Mutating a nanobody against an Infirmifilum sensory transduction regulator

The starting design is a 115-residue nanobody that sits against the strands and neighboring loops of a sensory transduction regulator from Infirmifilum, using its framework as well as its CDRs. All structures and binding effects here come from calculation, and only experiments could confirm them.

Target (possibly one domain of the protein): MSGCQPEEVARRLSLELESKGYSNVISEDAKTIILYWCGGLCPTLLVRVEEEGVRVLIPLIFQEADIEQIRGVLEGFTPKPTSLEVIRVDGSLVGLEVNYAPKSCPELDYIEGVIDGVKELVSILRSEGRSLPLEADIIV

Starting nanobody: QVQLQESGGGLVQPGGSLRLSCAASGSIFRIYDMGWYRQPPGKQREWVATIFLGGLTYYADSVKGRFAISRDNAKNTVYLQMNDLKPEDTAVYYCNAGTRSEVSWGQGTQVTVSS

In silico complex, binder last:
């Protein structure tokens, strides 16, 4: 992201996301947005704005056999990931770190495109009976 | 209704330690992720740390290496171990479930770092 100040981009995105109804909390250094992108049965996203691009943590529990489907889903959206890394804890797959390389300072519509990909991924995994807890057990 | 109860705050000297607790009560549920947040005097609430189901942890840069988040799923409790405390860590500390945009912020627990 040539010519972009990550903390200024993140502060602007945080305000714009809030105005669109995406509640979020930003870190002290303004480089990390904790994003509540949906009103229910959805994982929280960590969106990091860095000099090299945008990094998104998607916490999901999935199987090795799912990896290529997950990649294919995300690559079907704009923006497309530049890389995708699976996260393991004690042998279990518990998340994805997804990198994006915007050519200019990312605007709200860039992040909304990322959210659209995550939304579809969550929808597919749920329809196959996989791995997300029901939000009703958490919400009163 | 799920209730979140913070505890463990207090007054501590610089360089000291505190351990905060966040107990979830109410209906049976799985905590998918839990986060700690803080509001310093006269400033906006800011993110401190998150722990996800499965043990994955993330920290704000200002607290990395000094704070450690952990969870006890059997007790539905999340902890924040705060070491090497500094005056700038003075704040009301809140816990929150990561999926809850309308989750009421509790009263929090005051942490004051002062000589």
């Amino acid at each position: 992201m040539s010519g972009c100040q990550p903390e200024e981009v993140a502060r602007r995105l945080s305000l714009e996301l809030e105005s669109k109804g995406y509640s979020n909390v930003i870190s002290e250094d303004a480089k990390t947005i904790i994003l509540y992108w949906c009103g229910g049965l959805c994982p929280t996203l960590l969106v990091r704005v860095e000099e090299e691009g945008v990094r998104v943590l998607i916490p999901l529990i999935f199987q090795e056999a799912d990896i290529e489907q997950i990649r294919g889903v995300l690559e079907g959206f704009t923006p497309k990931p530049t890389s995708l890394e699976v996260i393991r804890v004690d042998g279990s797959l518990v998340g994805l770190e997804v990198n994006y390389a915007p050519k200019s300072c990312p605007e709200l519509d860039y992040i909304e495109g990322v959210i659209d990909g995550v939304k579809e991924l969550v929808s597919i995994l749920r329809s196959e009976g996989r791995s997300l807890p029901l939000e009703a057990d958490i919400i009163v | 209704q799920v209730q979140l109860q913070e505890s463990g705050g207090g007054l501590v000297q610089p360089g000291g330690s505190l351990r905060l607790s966040c107990a979830a009560s109410g209906s049976i549920f799985r905590i998918y992720d839990m986060g700690w947040y803080r509001q310093p005097p006269g400033k906006q609430r800011e993110w401190v740390a998150t722990i996800f189901l499965g043990g994955l942890t993330y920290y704000a840069d200002s607290v990395k290496g000094r704070f450690a988040i952990s969870r006890d799923n059997a007790k539905n409790t999340v902890y924040l171990q705060m070491n090497d405390l500094k005056p700038e860590d003075t704040a009301v500390y809140y816990c929150n479930a990561g999926t809850r945009s309308e989750v009421s912020w509790g009263q929090g627990t005051q942490v004051t770092v002062s000589s």

Numbering runs sequentially along each chain, with no antibody scheme. The nanobody's CDR2 residues Phe52, Leu56 and Tyr58 cover a hydrophobic patch formed by target Leu46, Leu57, Pro59, Ile87 and Val94. In CDR1, Asp33 hydrogen-bonds to target Thr44. From the framework, Tyr37 and Trp47 lie against target Val25 and Ile34, respectively, and Arg38 forms a salt bridge with target Glu28.

The first candidate is Thr99Lys in CDR3, where the threonine grazes target Tyr36 and Gly40. Predicted affinity falls. The lysine only brushes target Tyr36 and Trp37, and the nanobody shifts, losing its Tyr37 hydrogen bond to target Tyr36 and its Arg38 salt bridge. The long, charged side chain seems to disturb the fit without finding a partner.

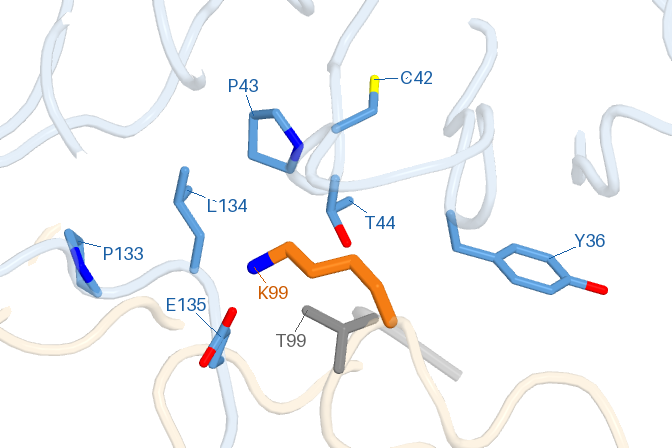
Thr99Lys with the old side chain in gray, the new one in orange, and target residues including Tyr36, Cys42 and Thr44 in blue. The close-ups each come from a single predicted structure, whose polar contacts are dashed; only those that persist from model to model count as bonds in the text.

Leu53Val changes a CDR2 leucine that lightly touches target Ile61 and Val94. The calculation strongly disfavors it, and no reliable binding pose emerges. Valine is shorter and branches next to the backbone, so it may fall short of the hydrophobic surface or strain the loop.

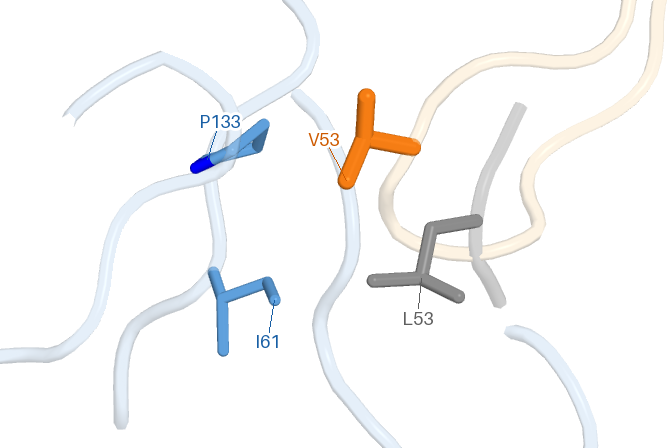
Leu53Val with target Ile61 and Pro133.

Phe29Ser replaces a CDR1 ring that just reaches target Asp137. The result is a predicted gain, and this becomes the best design so far. Serine makes light contact with target Ala136, Asp137 and Ile138. A small polar residue plausibly suits this acidic stretch better than a bulky ring with little to lie against.

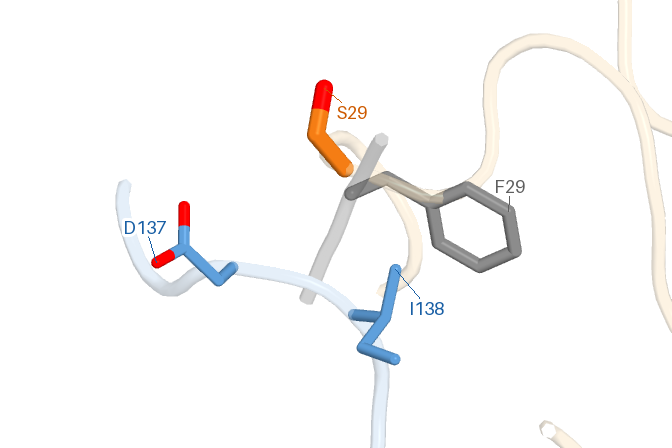
Phe29Ser with target Asp137 and Ile138.

With Ser29 carried forward, Tyr58Phe removes the hydroxyl from a CDR2 residue that rests on target Leu46 and Leu57 and hydrogen-bonds to target Glu97. Predicted affinity falls sharply. The ring still meets both leucines, but the hydrogen bond is gone, and nanobody Phe52 loses contact with target Leu57. The hydroxyl may help position this aromatic pair.

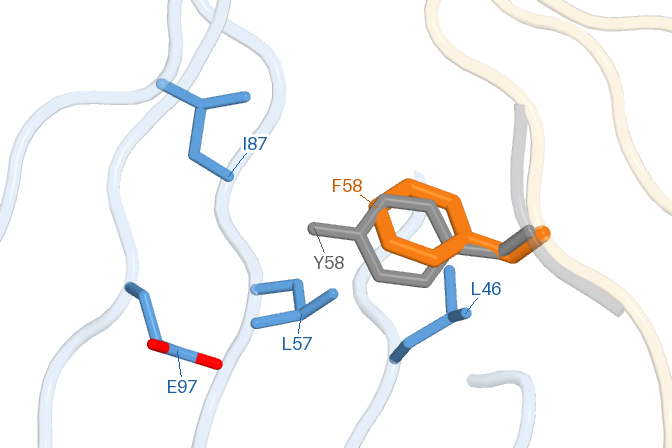
Tyr58Phe with target Leu46, Leu57, Ile87 and Glu97.

Tyr32Val alters a CDR1 tyrosine that, in the best design so far, leans on target Leu134 and hydrogen-bonds to its backbone. This candidate is disfavored by the calculation. Valine keeps the nonpolar contact, and nanobody Tyr37 gains packing against target Tyr36, but that apparently does not make up for the missing ring and hydrogen bond.

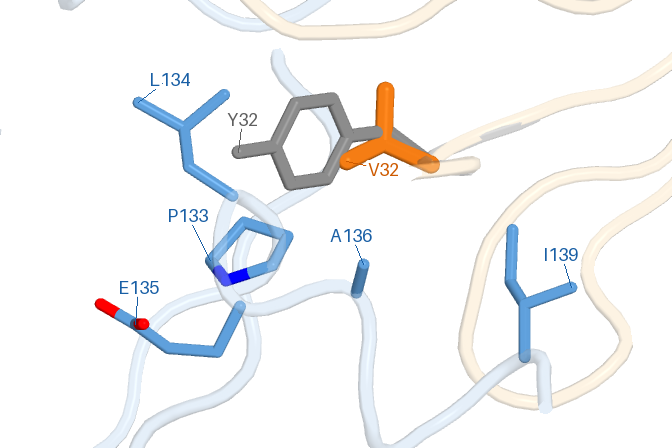
Tyr32Val with target Pro133, Leu134 and Glu135.

Next is Phe52Arg, at a CDR2 ring nestled against target Thr44, Leu46, Leu57 and Pro59. The predicted loss is large, with no dependable placement for the nanobody. Burying a charge on this mostly nonpolar surface would be costly, and arginine probably cannot reproduce the ring's fit.

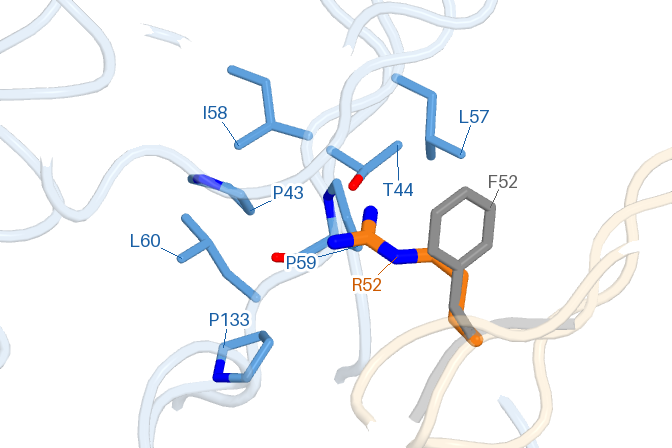
Phe52Arg laid onto the earlier design's pose, with target Thr44, Leu57 and Pro59.

Asp33Ser shortens and neutralizes the CDR1 residue that hydrogen-bonds to target Thr44. Predicted affinity drops steeply, and the model settles on no convincing complex. Serine can form hydrogen bonds too, but it likely lacks the reach and the strong acceptor oxygens of a carboxylate.

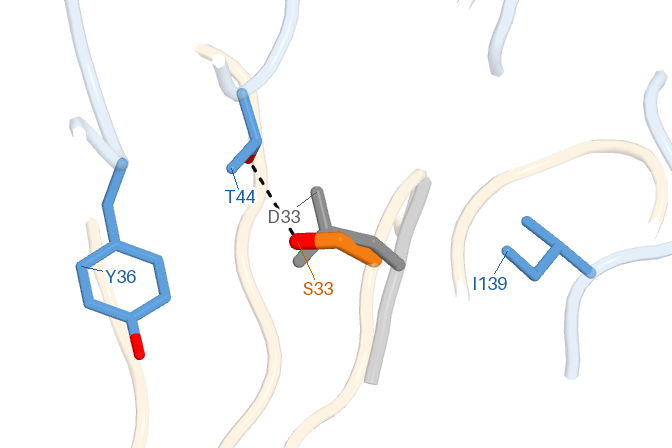
Asp33Ser with target Tyr36, Thr44 and Ile139.

Glu102Asp trims a CDR3 side chain that skims target Trp37. The calculation favors it, so Asp102 joins Ser29 in the best design so far. Aspartate also only skims Trp37, and the differences appear elsewhere. Nanobody Tyr32 now packs against target Cys42 and Pro43, and Asp33 adds a hydrogen bond to the backbone of target Thr44. The framework gives up its hydrogen bonds to target Tyr36 and Ile26 and its packing against target Glu28. The shorter side chain may let CDR1 seat more closely, though its own contacts do not explain the predicted gain.

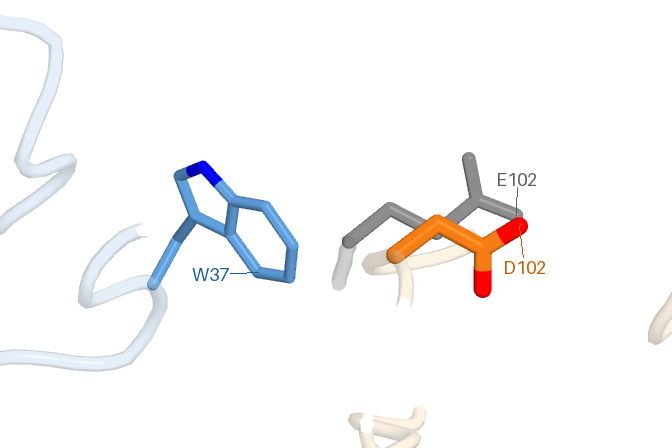
Glu102Asp with target Trp37, the old binder laid onto the new pose.

Gly54Asp adds a side chain where CDR2 passes close to target Ile61, Val89 and Val94. It is heavily disfavored by the calculation, which yields no trustworthy pose. A carboxylate is a poor match for these hydrophobic neighbors, and the loop may also need the backbone freedom of glycine.

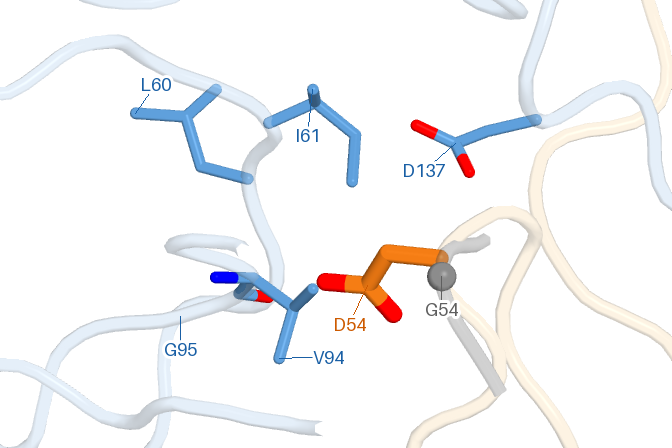
Gly54Asp laid onto the earlier design's pose, with target Ile61, Val94 and Asp137.

Ser29Phe restores the original ring while keeping Asp102, at a point where the serine lightly touches target Val140. A large predicted loss follows. Phenylalanine only grazes target Glu135, Ala136 and Asp137, and the nanobody moves. Framework packing increases, but Asp33, Tyr37 and Leu53 lose their packing against target Thr44, Tyr36 and Ile139, respectively. Serine is thus preferred with either residue at 102, probably because the ring's bulk interferes with seating.

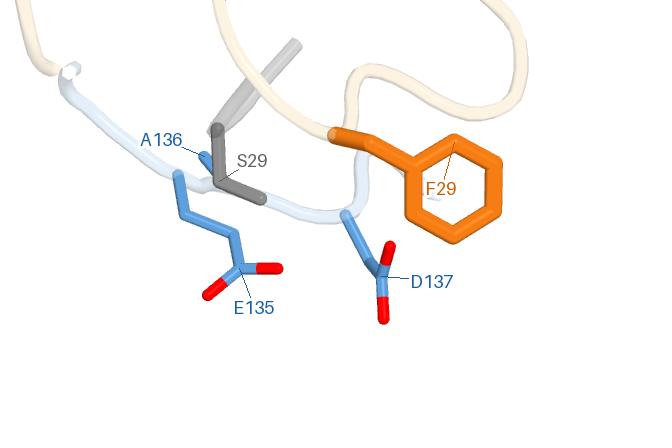
Ser29Phe with target Glu135, Ala136 and Asp137, the old binder laid onto the new pose.

Phe52Val returns to the CDR2 ring, which now lies against target Thr44, Leu57 and Pro59. Predicted affinity falls a long way, and the binding pose becomes uncertain. Since both valine and arginine fare badly, the position appears to need the size and flat shape of the ring as well as its hydrophobicity.

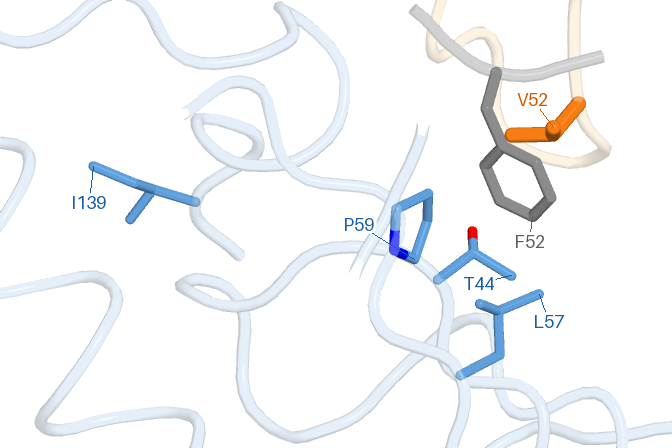
Phe52Val with target Thr44, Leu57, Pro59 and Ile139.

Asp33Thr replaces the aspartate that now packs against target Thr44 and hydrogen-bonds to both its side chain and its backbone. The calculation comes out strongly against it. Threonine makes only glancing contact with Thr44. Despite extra framework packing, nanobody Tyr32 loses target Cys42, and Arg100 loses its backbone hydrogen bond to target Leu41. As with serine, a hydroxyl seems unable to stand in for the carboxylate.

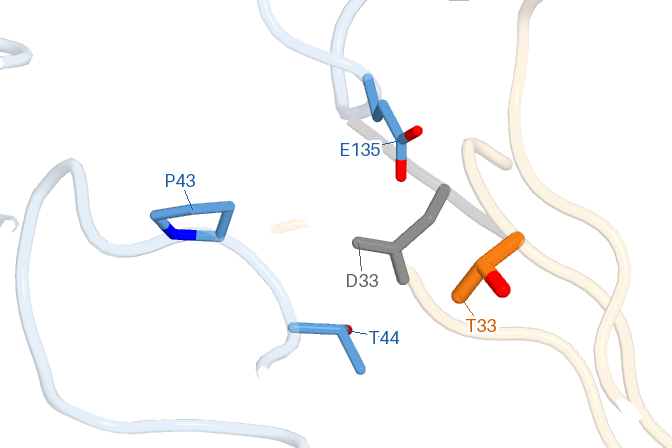
Asp33Thr with target Pro43, Thr44 and Glu135.

Thr99Lys is tried again, now alongside Ser29 and Asp102, with the threonine just touching target Trp37. It gives a predicted loss here too. Lysine brushes target Gly40 and the pose shifts. Nanobody Tyr32 leaves target Cys42 for the backbone of target Pro59 and Leu60, while Asp33 and Tyr37 lose packing. In both backgrounds, lysine appears to displace the nanobody while contributing little itself.

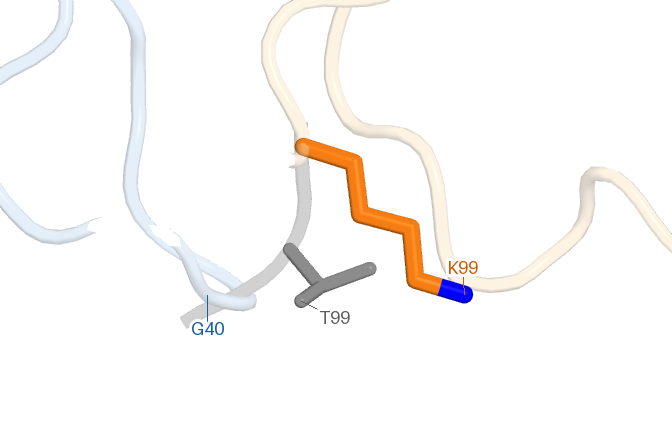
Thr99Lys with target Gly40.

Val103Ile adds one carbon to a CDR3 residue tucked against target Tyr36 and Trp37. Predicted affinity falls substantially. Isoleucine keeps Tyr36 but loses Trp37. Nanobody Phe52 picks up target Leu46, while Leu53 loses target Ile139 and Arg100 loses its backbone bond to target Leu41. The aromatic pair may leave room for valine and little more.

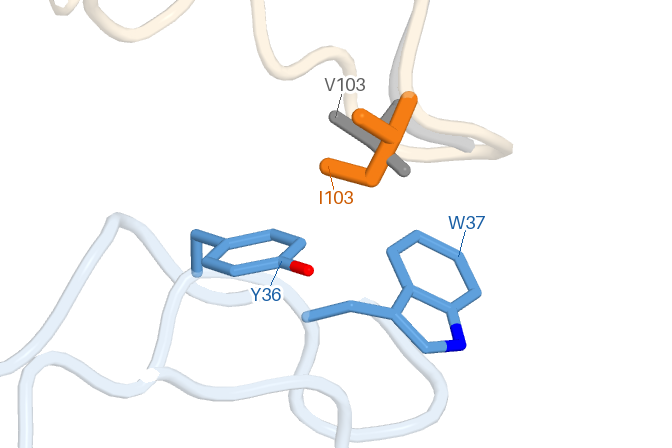
Val103Ile with target Tyr36 and Trp37.

Arg30Pro changes a CDR1 residue with no consistent target contact. The mutation is disfavored by the calculation. Proline does pack against target Glu135 and Ile138, and the framework regains its hydrogen bonds to target Tyr36 and Ile26. However, the pose shifts, pulling nanobody Tyr32 off target Cys42 and Pro43 and breaking the bond from Asp33 to the target Thr44 backbone. Proline's rigidity may reshape CDR1 at the expense of more useful contacts.

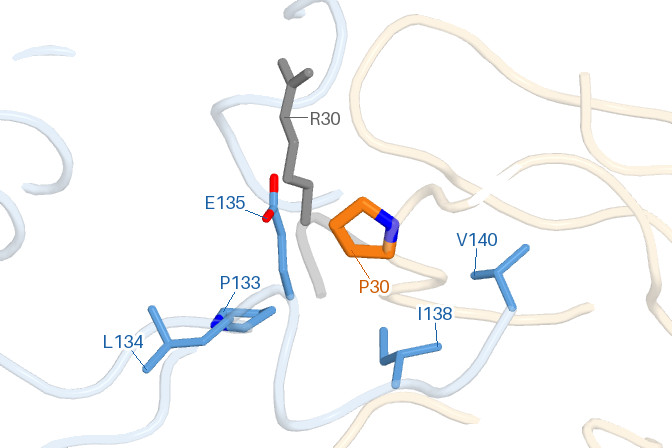
Arg30Pro with target Glu135, Ile138 and Val140.

The best design overall is Phe29Ser/Glu102Asp, which has a confidently modeled interface and a large predicted gain over the start.

Final nanobody: QVQLQESGGGLVQPGGSLRLSCAASGSISRIYDMGWYRQPPGKQREWVATIFLGGLTYYADSVKGRFAISRDNAKNTVYLQMNDLKPEDTAVYYCNAGTRSDVSWGQGTQVTVSS

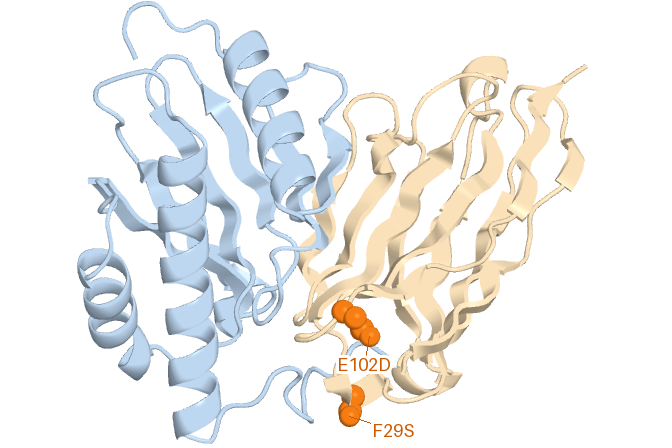
The whole final complex, with the target in pale blue, the nanobody in pale orange, and Ser29 and Asp102 as orange spheres.

For this target, the predictions favor a binder that covers the hydrophobic patch with well-fitted CDR2 side chains: an aromatic ring at 52 against target Leu57 and Pro59, leucine at 53 against target Ile61, Pro133 and Ile139, and glycine at 54. Tyrosine is preferred at 58, over target Leu46 and Leu57, although its hydrogen bond to target Glu97 is not evident in the final model.

They also favor a close fit along the target loop from Leu41 to Thr44, with the nanobody's Asp33 carboxylate on Thr44 and its Tyr32 ring on Cys42 and Pro43. Valine suits position 103 beside target Tyr36 and Trp37. Nanobody Tyr37, Trp47, Leu56, Arg100 and Trp105 add contacts, but no candidate tests them. At the lightly touching positions 29 and 102, the smaller serine and aspartate are preferred.

The calculations argue against charge at 52 or 54, smaller side chains at 32, 33, 52 or 53, added bulk at 29, 99 or 103, and proline at 30. Extra framework contacts do not appear to compensate when CDR1 loosens its hold around target Thr44.